Target, an ArnR1-like winged helix-turn-helix domain-containing protein from Archaeoglobales (possibly one domain of it): MPRKKEGLFDYLDEANVWILKNLKNKKLIYTELMKNSLVSSGAFSTRINQLINLRLVKVEYDQEKRRPFYSLTDTGKRILELLEEIERVHRKVGLGEYRELKEMEKDLKDIM

Starting binder, a 126-residue nanobody: QVQLVESGGGLVQAGGSLRLSCAVSGRTFDLQAMGWFRQAPGKEREFVAGIRRSDGRTYVADSAKGRFTISRDNAKNSVYLQMDSLKPEDTALYYCAALHVDLEELLRQPGFYEYWGQGTQVTVSS

Predicted structure:
Amino acid sequence: MPRKKEGLFDYLDEANVWILKNLKNKKLIYTELMKNSLVSSGAFSTRINQLINLRLVKVEYDQEKRRPFYSLTDTGKRILELLEEIERVHRKVGLGEYRELKEMEKDLKDIM
Amino acid sequence: QVQLVESGGGLVQAGGSLRLSCAVSGRTFDLQAMGWFRQAPGKEREFVAGIRRSDGRTYVADSAKGRFTISRDNAKNSVYLQMDSLKPEDTALYYCAALHVDLEELLRQPGFYEYWGQGTQVTVSS
Repeated sequence: MPRKKEGLFDYLDEANVWILKNLKNKKLIYTELMKNSLVSSGAFSTRINQLINLRLVKVEYDQEKRRPFYSLTDTGKRILELLEEIERVHRKVGLGEYRELKEMEKDLKDIM
Repeated sequence: QVQLVESGGGLVQAGGSLRLSCAVSGRTFDLQAMGWFRQAPGKEREFVAGIRRSDGRTYVADSAKGRFTISRDNAKNSVYLQMDSLKPEDTALYYCAALHVDLEELLRQPGFYEYWGQGTQVTVSS
């Protein structure tokens, strides 16, 4: 049996982070968010409900559009900001510094 | 992409029973819950019963507790509402509906259901 998923980092893979990025500063209906995802519609359904259960994504009824919309919670916004900061730190690694790149990769592994 | 077709409505005397069926077709694998709603003339649409995909738990409105039972048959892609001990106040157009979100508090709220059937009429005479 694989290791039980218990923590936030068990759910912050590339596909879930992409979902969070698609909700940056906007709200979307289910089908638009699914269309922009990197996964099948079945996998998207599982993933979006994981993010809702983690309280990173919320669903609210829009009275004017008369349908539910998906958006980031305050926590989801903060987590995405931190993830983008991690990506920015890694992007500063210069070419030709193999030893430095190996140490940065190790540090990211320990955080993740 | 998802279609819902209700059947099984009709005229029944008070105290009688009916079984409503909802055939579900199309992209069904990303639906997280199914529900039954009803609307009487001049009234707002109200929740009757719901069934959650993830754990199979059912939820029934207070007005129908002990009388109505919701069930699902995954092999037939169908959802059922067994209605017993029917009362004249149960007279309404009954709708089947489907929802993408696995969040219990939303199952009772019609606005969060994205797919709806055309409804089937239930009429309970005195």

The site spanned helices and strands of the target. On the helical side, binder CDR1 residues R27, F29, D30 and Q32 met target Y30, S41, G42 and S45, while CDR3 residues H100, D102 and L103 met target Y30, N49 and I52. On the strand side, binder V101 lay against target V59 and Y70, binder F112 covered target V59 to Y61, and binder E114 reached target R67 and P68. Numbering runs sequentially along each chain, without an antibody scheme.

Every structure and outcome here reflects a prediction model's view of the interface, not a laboratory result. Each mutant was compared with the parent, meaning the best design up to that point.

Given E114Y, the binder was predicted to bind the target far worse. Binder E114, in CDR3, had formed a salt bridge with target R67 and rested against P68. With tyrosine there, the complex could not be modelled reliably, so its contacts were unknown. The mutation removed a negative charge and added a bulky ring, and either could have been responsible.

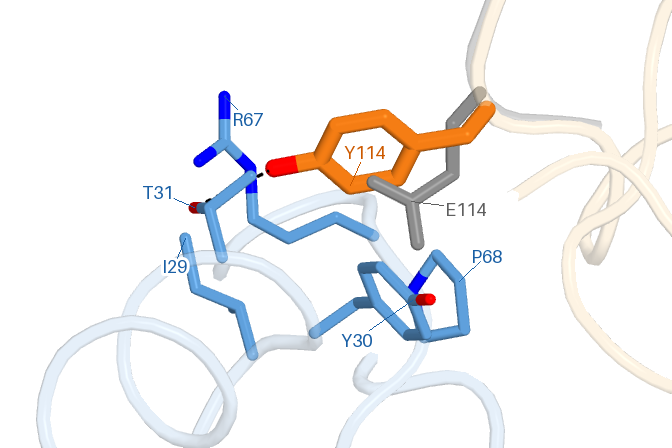
E114Y beside target Y30, R67 and P68, with the old side chain in gray, the new one in orange and target residues in blue. These views use one predicted model apiece and draw its polar contacts as dashes; some don't hold up in repeat predictions, and the text doesn't count them.

For the V101S mutant, the predicted verdict was a severely impaired binder. Binder V101, also in CDR3, had sat against V59 and Y70 on the target's strands, and the serine version had no trustworthy placement. Serine is smaller and polar, so it probably left that hydrophobic patch poorly covered.

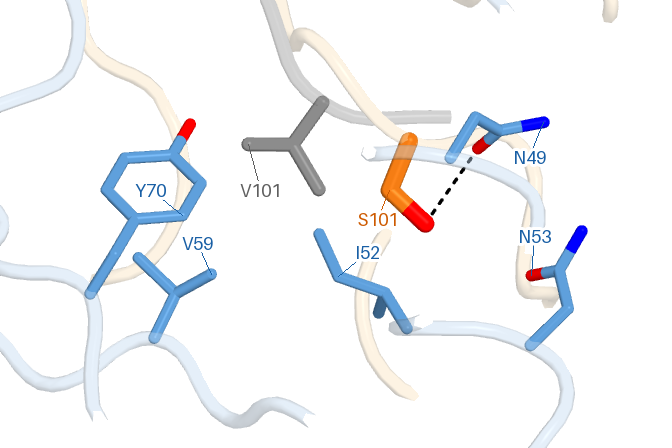
V101S with target I52, V59 and Y70.

Introduced into the parent, F112W produced a large loss in predicted binding. The CDR3 phenylalanine had stretched across target V59, E60 and Y61. Tryptophan preserved the aromatic character, yet no dependable complex emerged. Its larger double ring may have been more than the space beside the strand could accept.

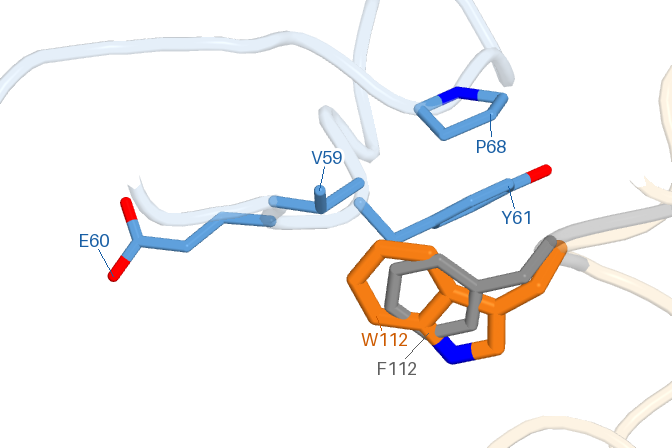
F112W near target V59, E60, Y61 and P68.

On the prediction for L103M, binding was essentially no different. Leucine at this CDR3 position had leaned on target I52, and methionine did the same. Both are nonpolar and similar in size, which probably made them interchangeable here. The starting design remained the parent.

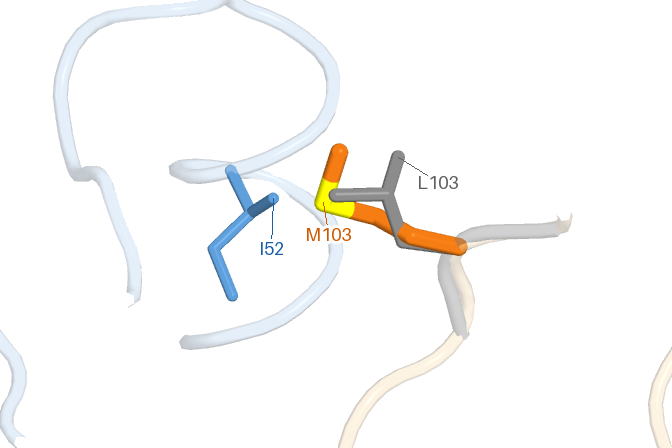
L103M next to target I52.

Carrying D102N, the binder formed a stronger predicted interaction than the parent did. Binder D102, in CDR3, had lain against target N49 and hydrogen-bonded to it through the backbone. Asparagine kept both contacts and added a hydrogen bond to target N53, and binder Q32 also came to rest on N49. An amide can donate hydrogen bonds as well as accept them, which may have suited this pair of helix asparagines better than a carboxylate. D102N was carried forward.

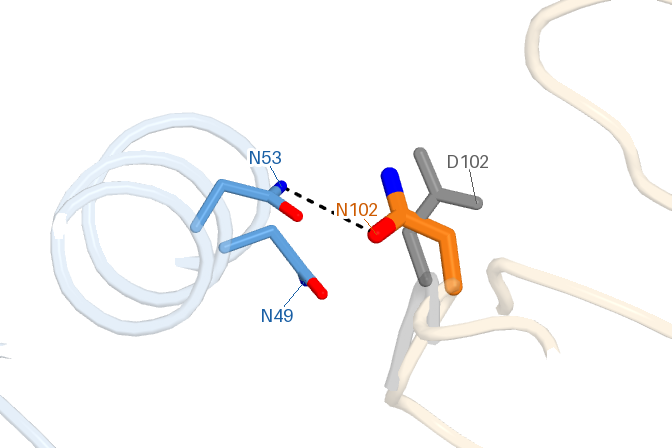
D102N with target N49 and N53.

L103N made modelled binding weaker. Where binder L103 had been seated on target I52, asparagine only grazed I52 and N53. Binder V101 picked up contact with target I52 and binder L106 with target V59, while binder Q32 lost its contact with N49. Since methionine had been tolerated, the likely problem was a shorter, polar side chain facing a hydrophobic one.

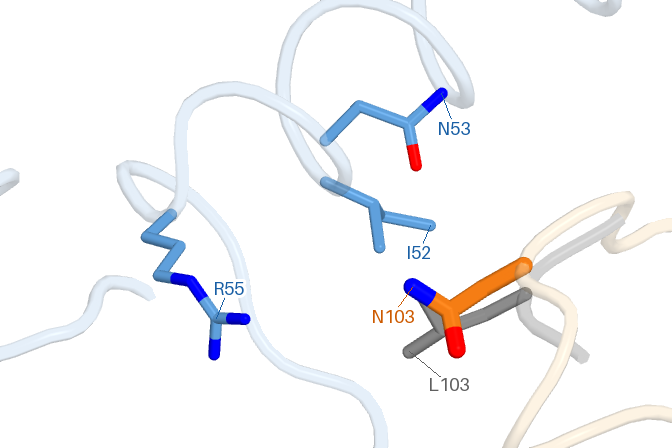
L103N among target I52, N53 and R55.

With F112V, the binder was expected to bind the target far better. In the parent, F112 had touched target V59, E60, Y61 and P68, whereas valine touched only V59. The gains lay elsewhere: binder E105 formed a salt bridge with R55 in a target loop, binder V101 met target I52, and binder R27 met target M34. Binder D30 gave up its backbone hydrogen bond to S45, and binder Q32 its contact with N49.

Taken with the tryptophan result, this suggested that bulk at position 112 had kept the nanobody from settling into a better fit. A side chain with many contacts was not necessarily the most useful one. The mutant with both D102N and F112V became the parent.

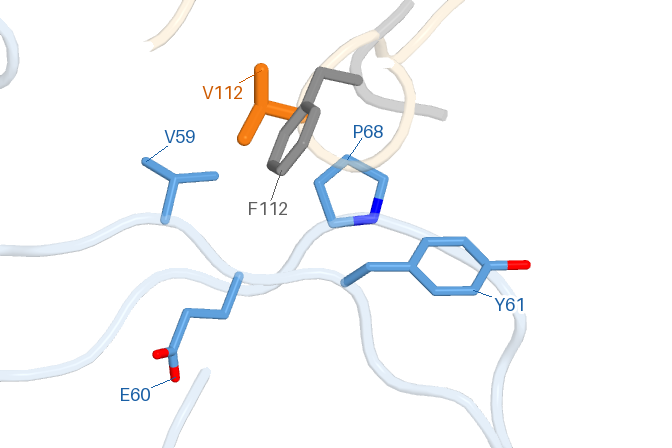
F112V against target V59, E60, Y61 and P68.

The verdict on L106S was a badly impaired binder, as computed. Binder L106, in CDR3, had only brushed target I52, and serine held no consistent contact. The damage showed in its neighbours: binder N102 lost its side-on contact with N49 and its hydrogen bond to N53, and binder L103 came off I52. The leucine may therefore have supported the loop shape that presented those residues.

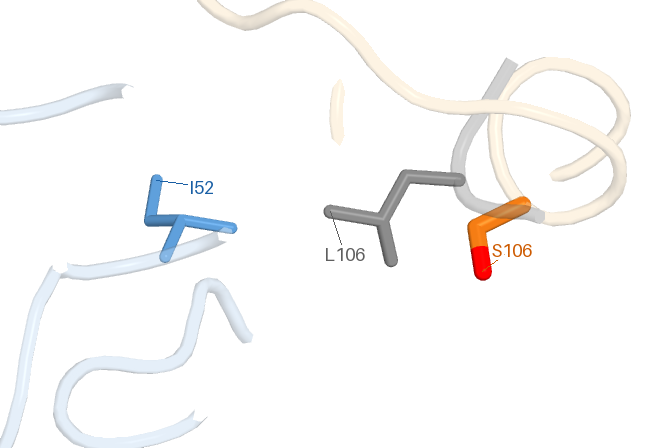
L106S near target I52.

Placed in the parent, E114Q caused a steep loss in predicted binding. Glutamine has nearly the size and shape of the glutamate that had paired with target R67 and touched P68, but it is neutral, and the model could not position this mutant with confidence. Bulk might have explained the tyrosine result, but hardly this one, which pointed to the negative charge as the important feature.

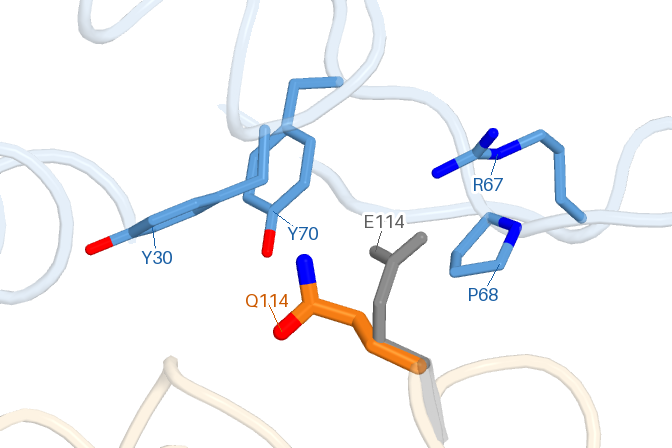
E114Q laid onto the parent's pose, with target Y30, R67, P68 and Y70.

By the model's estimate, F29H left binding about the same. Binder F29, in CDR1, had lain over target S41 and G42. Histidine made no lasting contact, and binder R27 also slipped off target M34. Neither loss had an evident cost, so both contacts were probably peripheral. The parent kept F29.

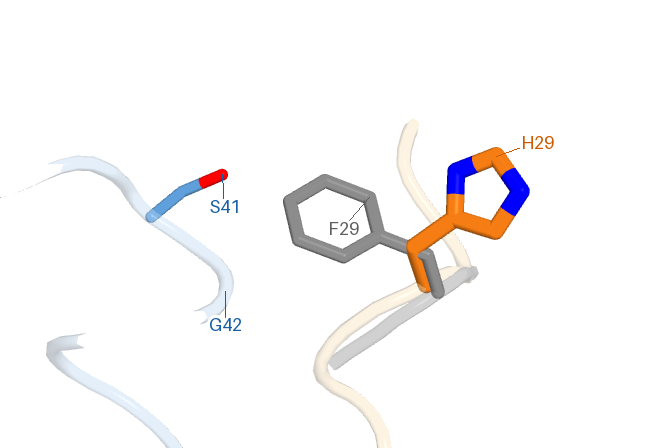
F29H beside target S41 and G42.

Bearing D30F, the binder had a weaker computed interaction than the parent. Binder D30, in CDR1, had hydrogen-bonded to target Y30 and sat against it. Phenylalanine lay instead on target S41, G42 and S45, while binder F29 lost contact with S41 and binder R27 with M34. Its side chain could not replace the hydrogen bond, and covering small, mostly polar residues was apparently poor compensation.

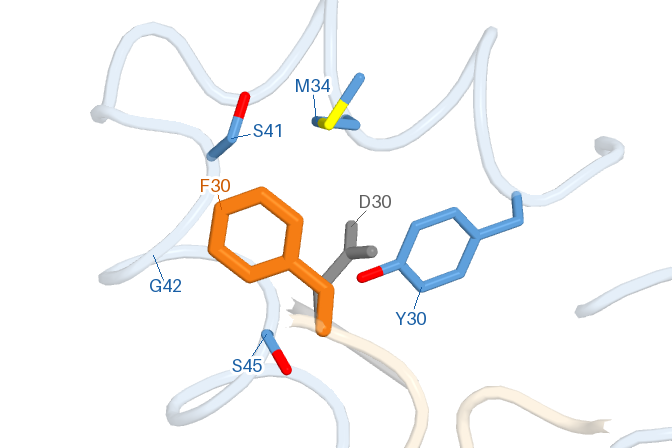
D30F with target Y30, M34, S41, G42 and S45.

Y113R made predicted binding much weaker. Binder Y113, in CDR3, had scarcely reached target P68, yet the arginine mutant gave no credible binding arrangement. The direct contacts did not explain so large an effect. The tyrosine may have stabilized the loop, or the new positive charge may have disturbed the adjacent pairing of binder E114 with target R67.

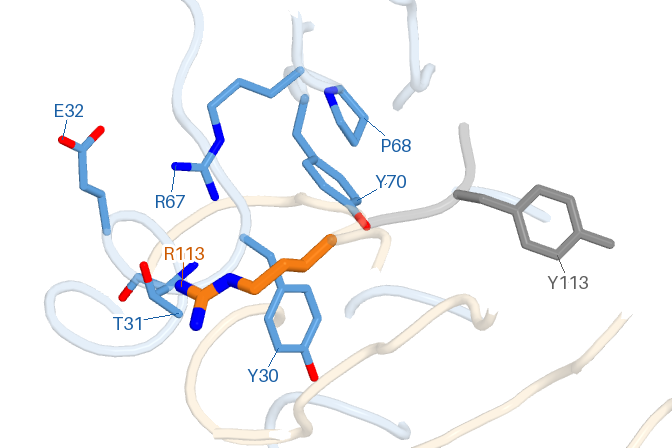
Y113R laid onto the parent's pose, with target Y30, R67, P68 and Y70.

If given H100T, the binder was likely to bind far worse, according to the model. Binder H100, in CDR3, had rested on target Y30 and made a backbone hydrogen bond to N49. With threonine, the placement of the binder was unresolved. A backbone bond should in principle survive substitution, so the likelier causes were the loss of the ring against Y30 or a change in loop shape from the branched side chain.

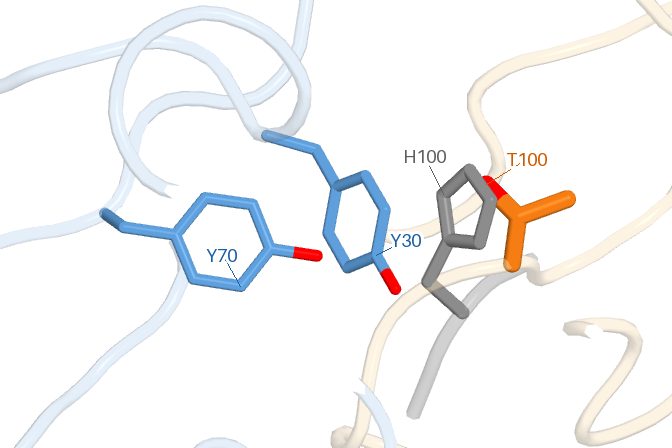
H100T laid onto the parent's pose, with target Y30 and Y70.

For F29L, the modelled verdict was a roughly equivalent binder. Leucine stayed hydrophobic but did not sustain the contact that phenylalanine had made with target S41 and G42. As with histidine, giving up that patch seemed to cost little, and the parent was retained.

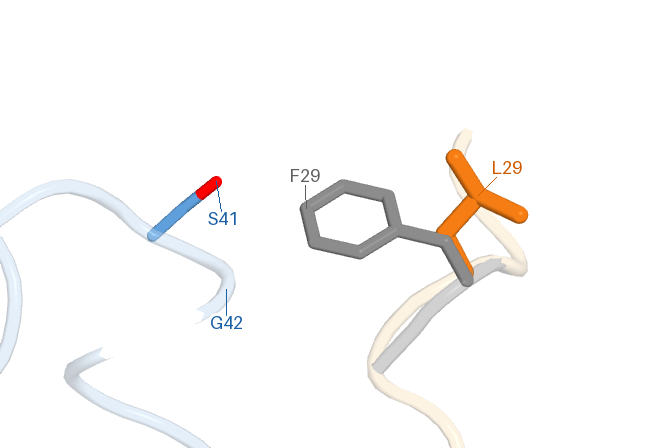
F29L near target S41 and G42.

Introduced into the parent, the reversion N102D produced a loss in expected binding. Aspartate still lay against target N49 and kept the backbone hydrogen bond to it, but the hydrogen bond to N53 disappeared. This mirrored the earlier gain. Asparagine was thus preferred with either phenylalanine or valine at binder position 112, most plausibly because of that bond.

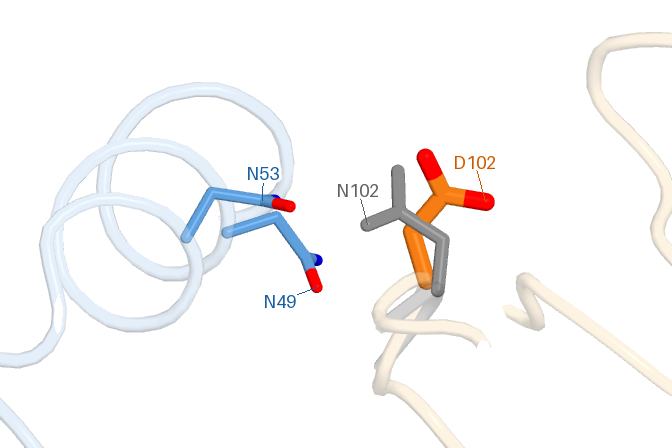
N102D with target N49 and N53.

On the prediction for L103F, binding was weaker. In this parent, binder L103 touched target R55 as well as I52. Phenylalanine kept both and added N53, so the contacts alone did not account for the decline. Alongside the methionine and asparagine results, it suggested that the position suited a medium-sized, flexible nonpolar chain, and that a rigid ring fitted less comfortably.

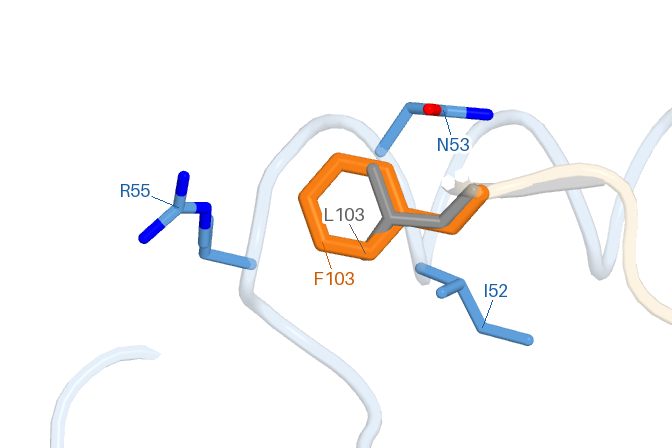
L103F among target I52, N53 and R55.

Carrying E114D, the binder formed a weaker predicted interaction than the parent did. Aspartate kept the charge but was one methylene shorter. It made no salt bridge to target R67 and only skimmed Y30, P68 and Y70. The penalty was milder than with tyrosine or glutamine, consistent with the charge helping by itself and the length of glutamate being needed to reach the arginine.

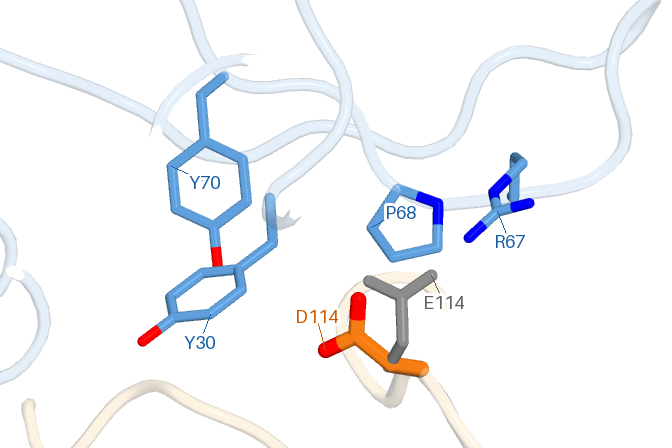
E114D with target Y30, R67, P68 and Y70.

F29S made no appreciable difference to computed binding. Serine, like histidine and leucine, failed to hold the contact that binder F29 had made with target S41 and G42. Residues of very different size and polarity had given the same outcome, so this side chain appeared to contribute little. The parent was unchanged.

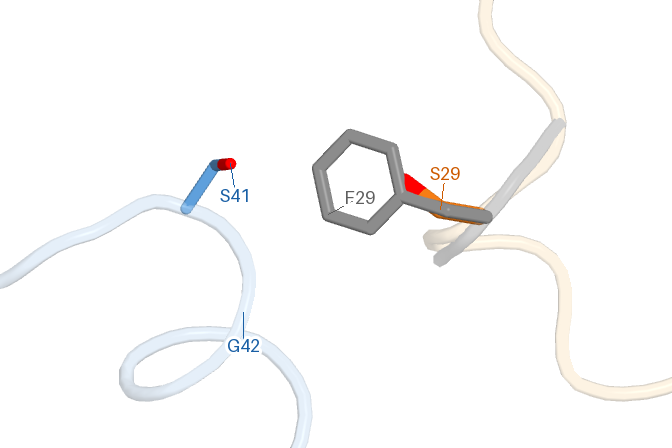
F29S beside target S41 and G42.

The best design overall carried D102N and F112V. Its interface was modelled with confidence, and it was predicted to bind far better than the starting nanobody.

Its sequence: QVQLVESGGGLVQAGGSLRLSCAVSGRTFDLQAMGWFRQAPGKEREFVAGIRRSDGRTYVADSAKGRFTISRDNAKNSVYLQMDSLKPEDTALYYCAALHVNLEELLRQPGVYEYWGQGTQVTVSS

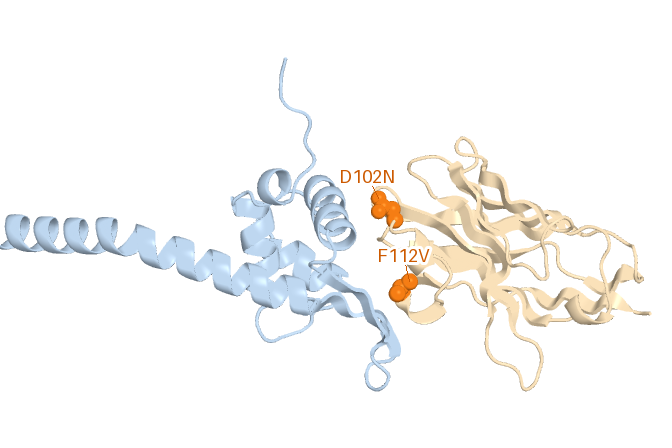
The whole final complex, with the target in pale blue, the binder in pale orange and the side chains that differ from the start as orange spheres.

Overall, the predictions favored an interface carried mainly by CDR3. Target R67 called for glutamate at binder position 114, with both its charge and its reach. The hydrophobic patch of target I52, V59 and Y70 was best served by valine at binder 101, leucine or methionine at 103, and a compact valine at 112. Target N49 and N53 favored asparagine at binder 102, and target Y30 favored the ring of binder H100 together with a hydrogen bond from binder D30. Binder E105 paired with target R55 in the best design, although no mutation tested that bridge directly.

The predictions argued against aromatic rings at binder positions 30, 103 and 112, small polar residues at 101 and 103, threonine at 100, and a neutral or shorter residue at 114. They also favored keeping binder L106 and Y113, whose replacement was costly despite their faint contact with the target. Binder position 29 was the most permissive of those tested, accepting histidine, leucine or serine with no clear change in predicted binding.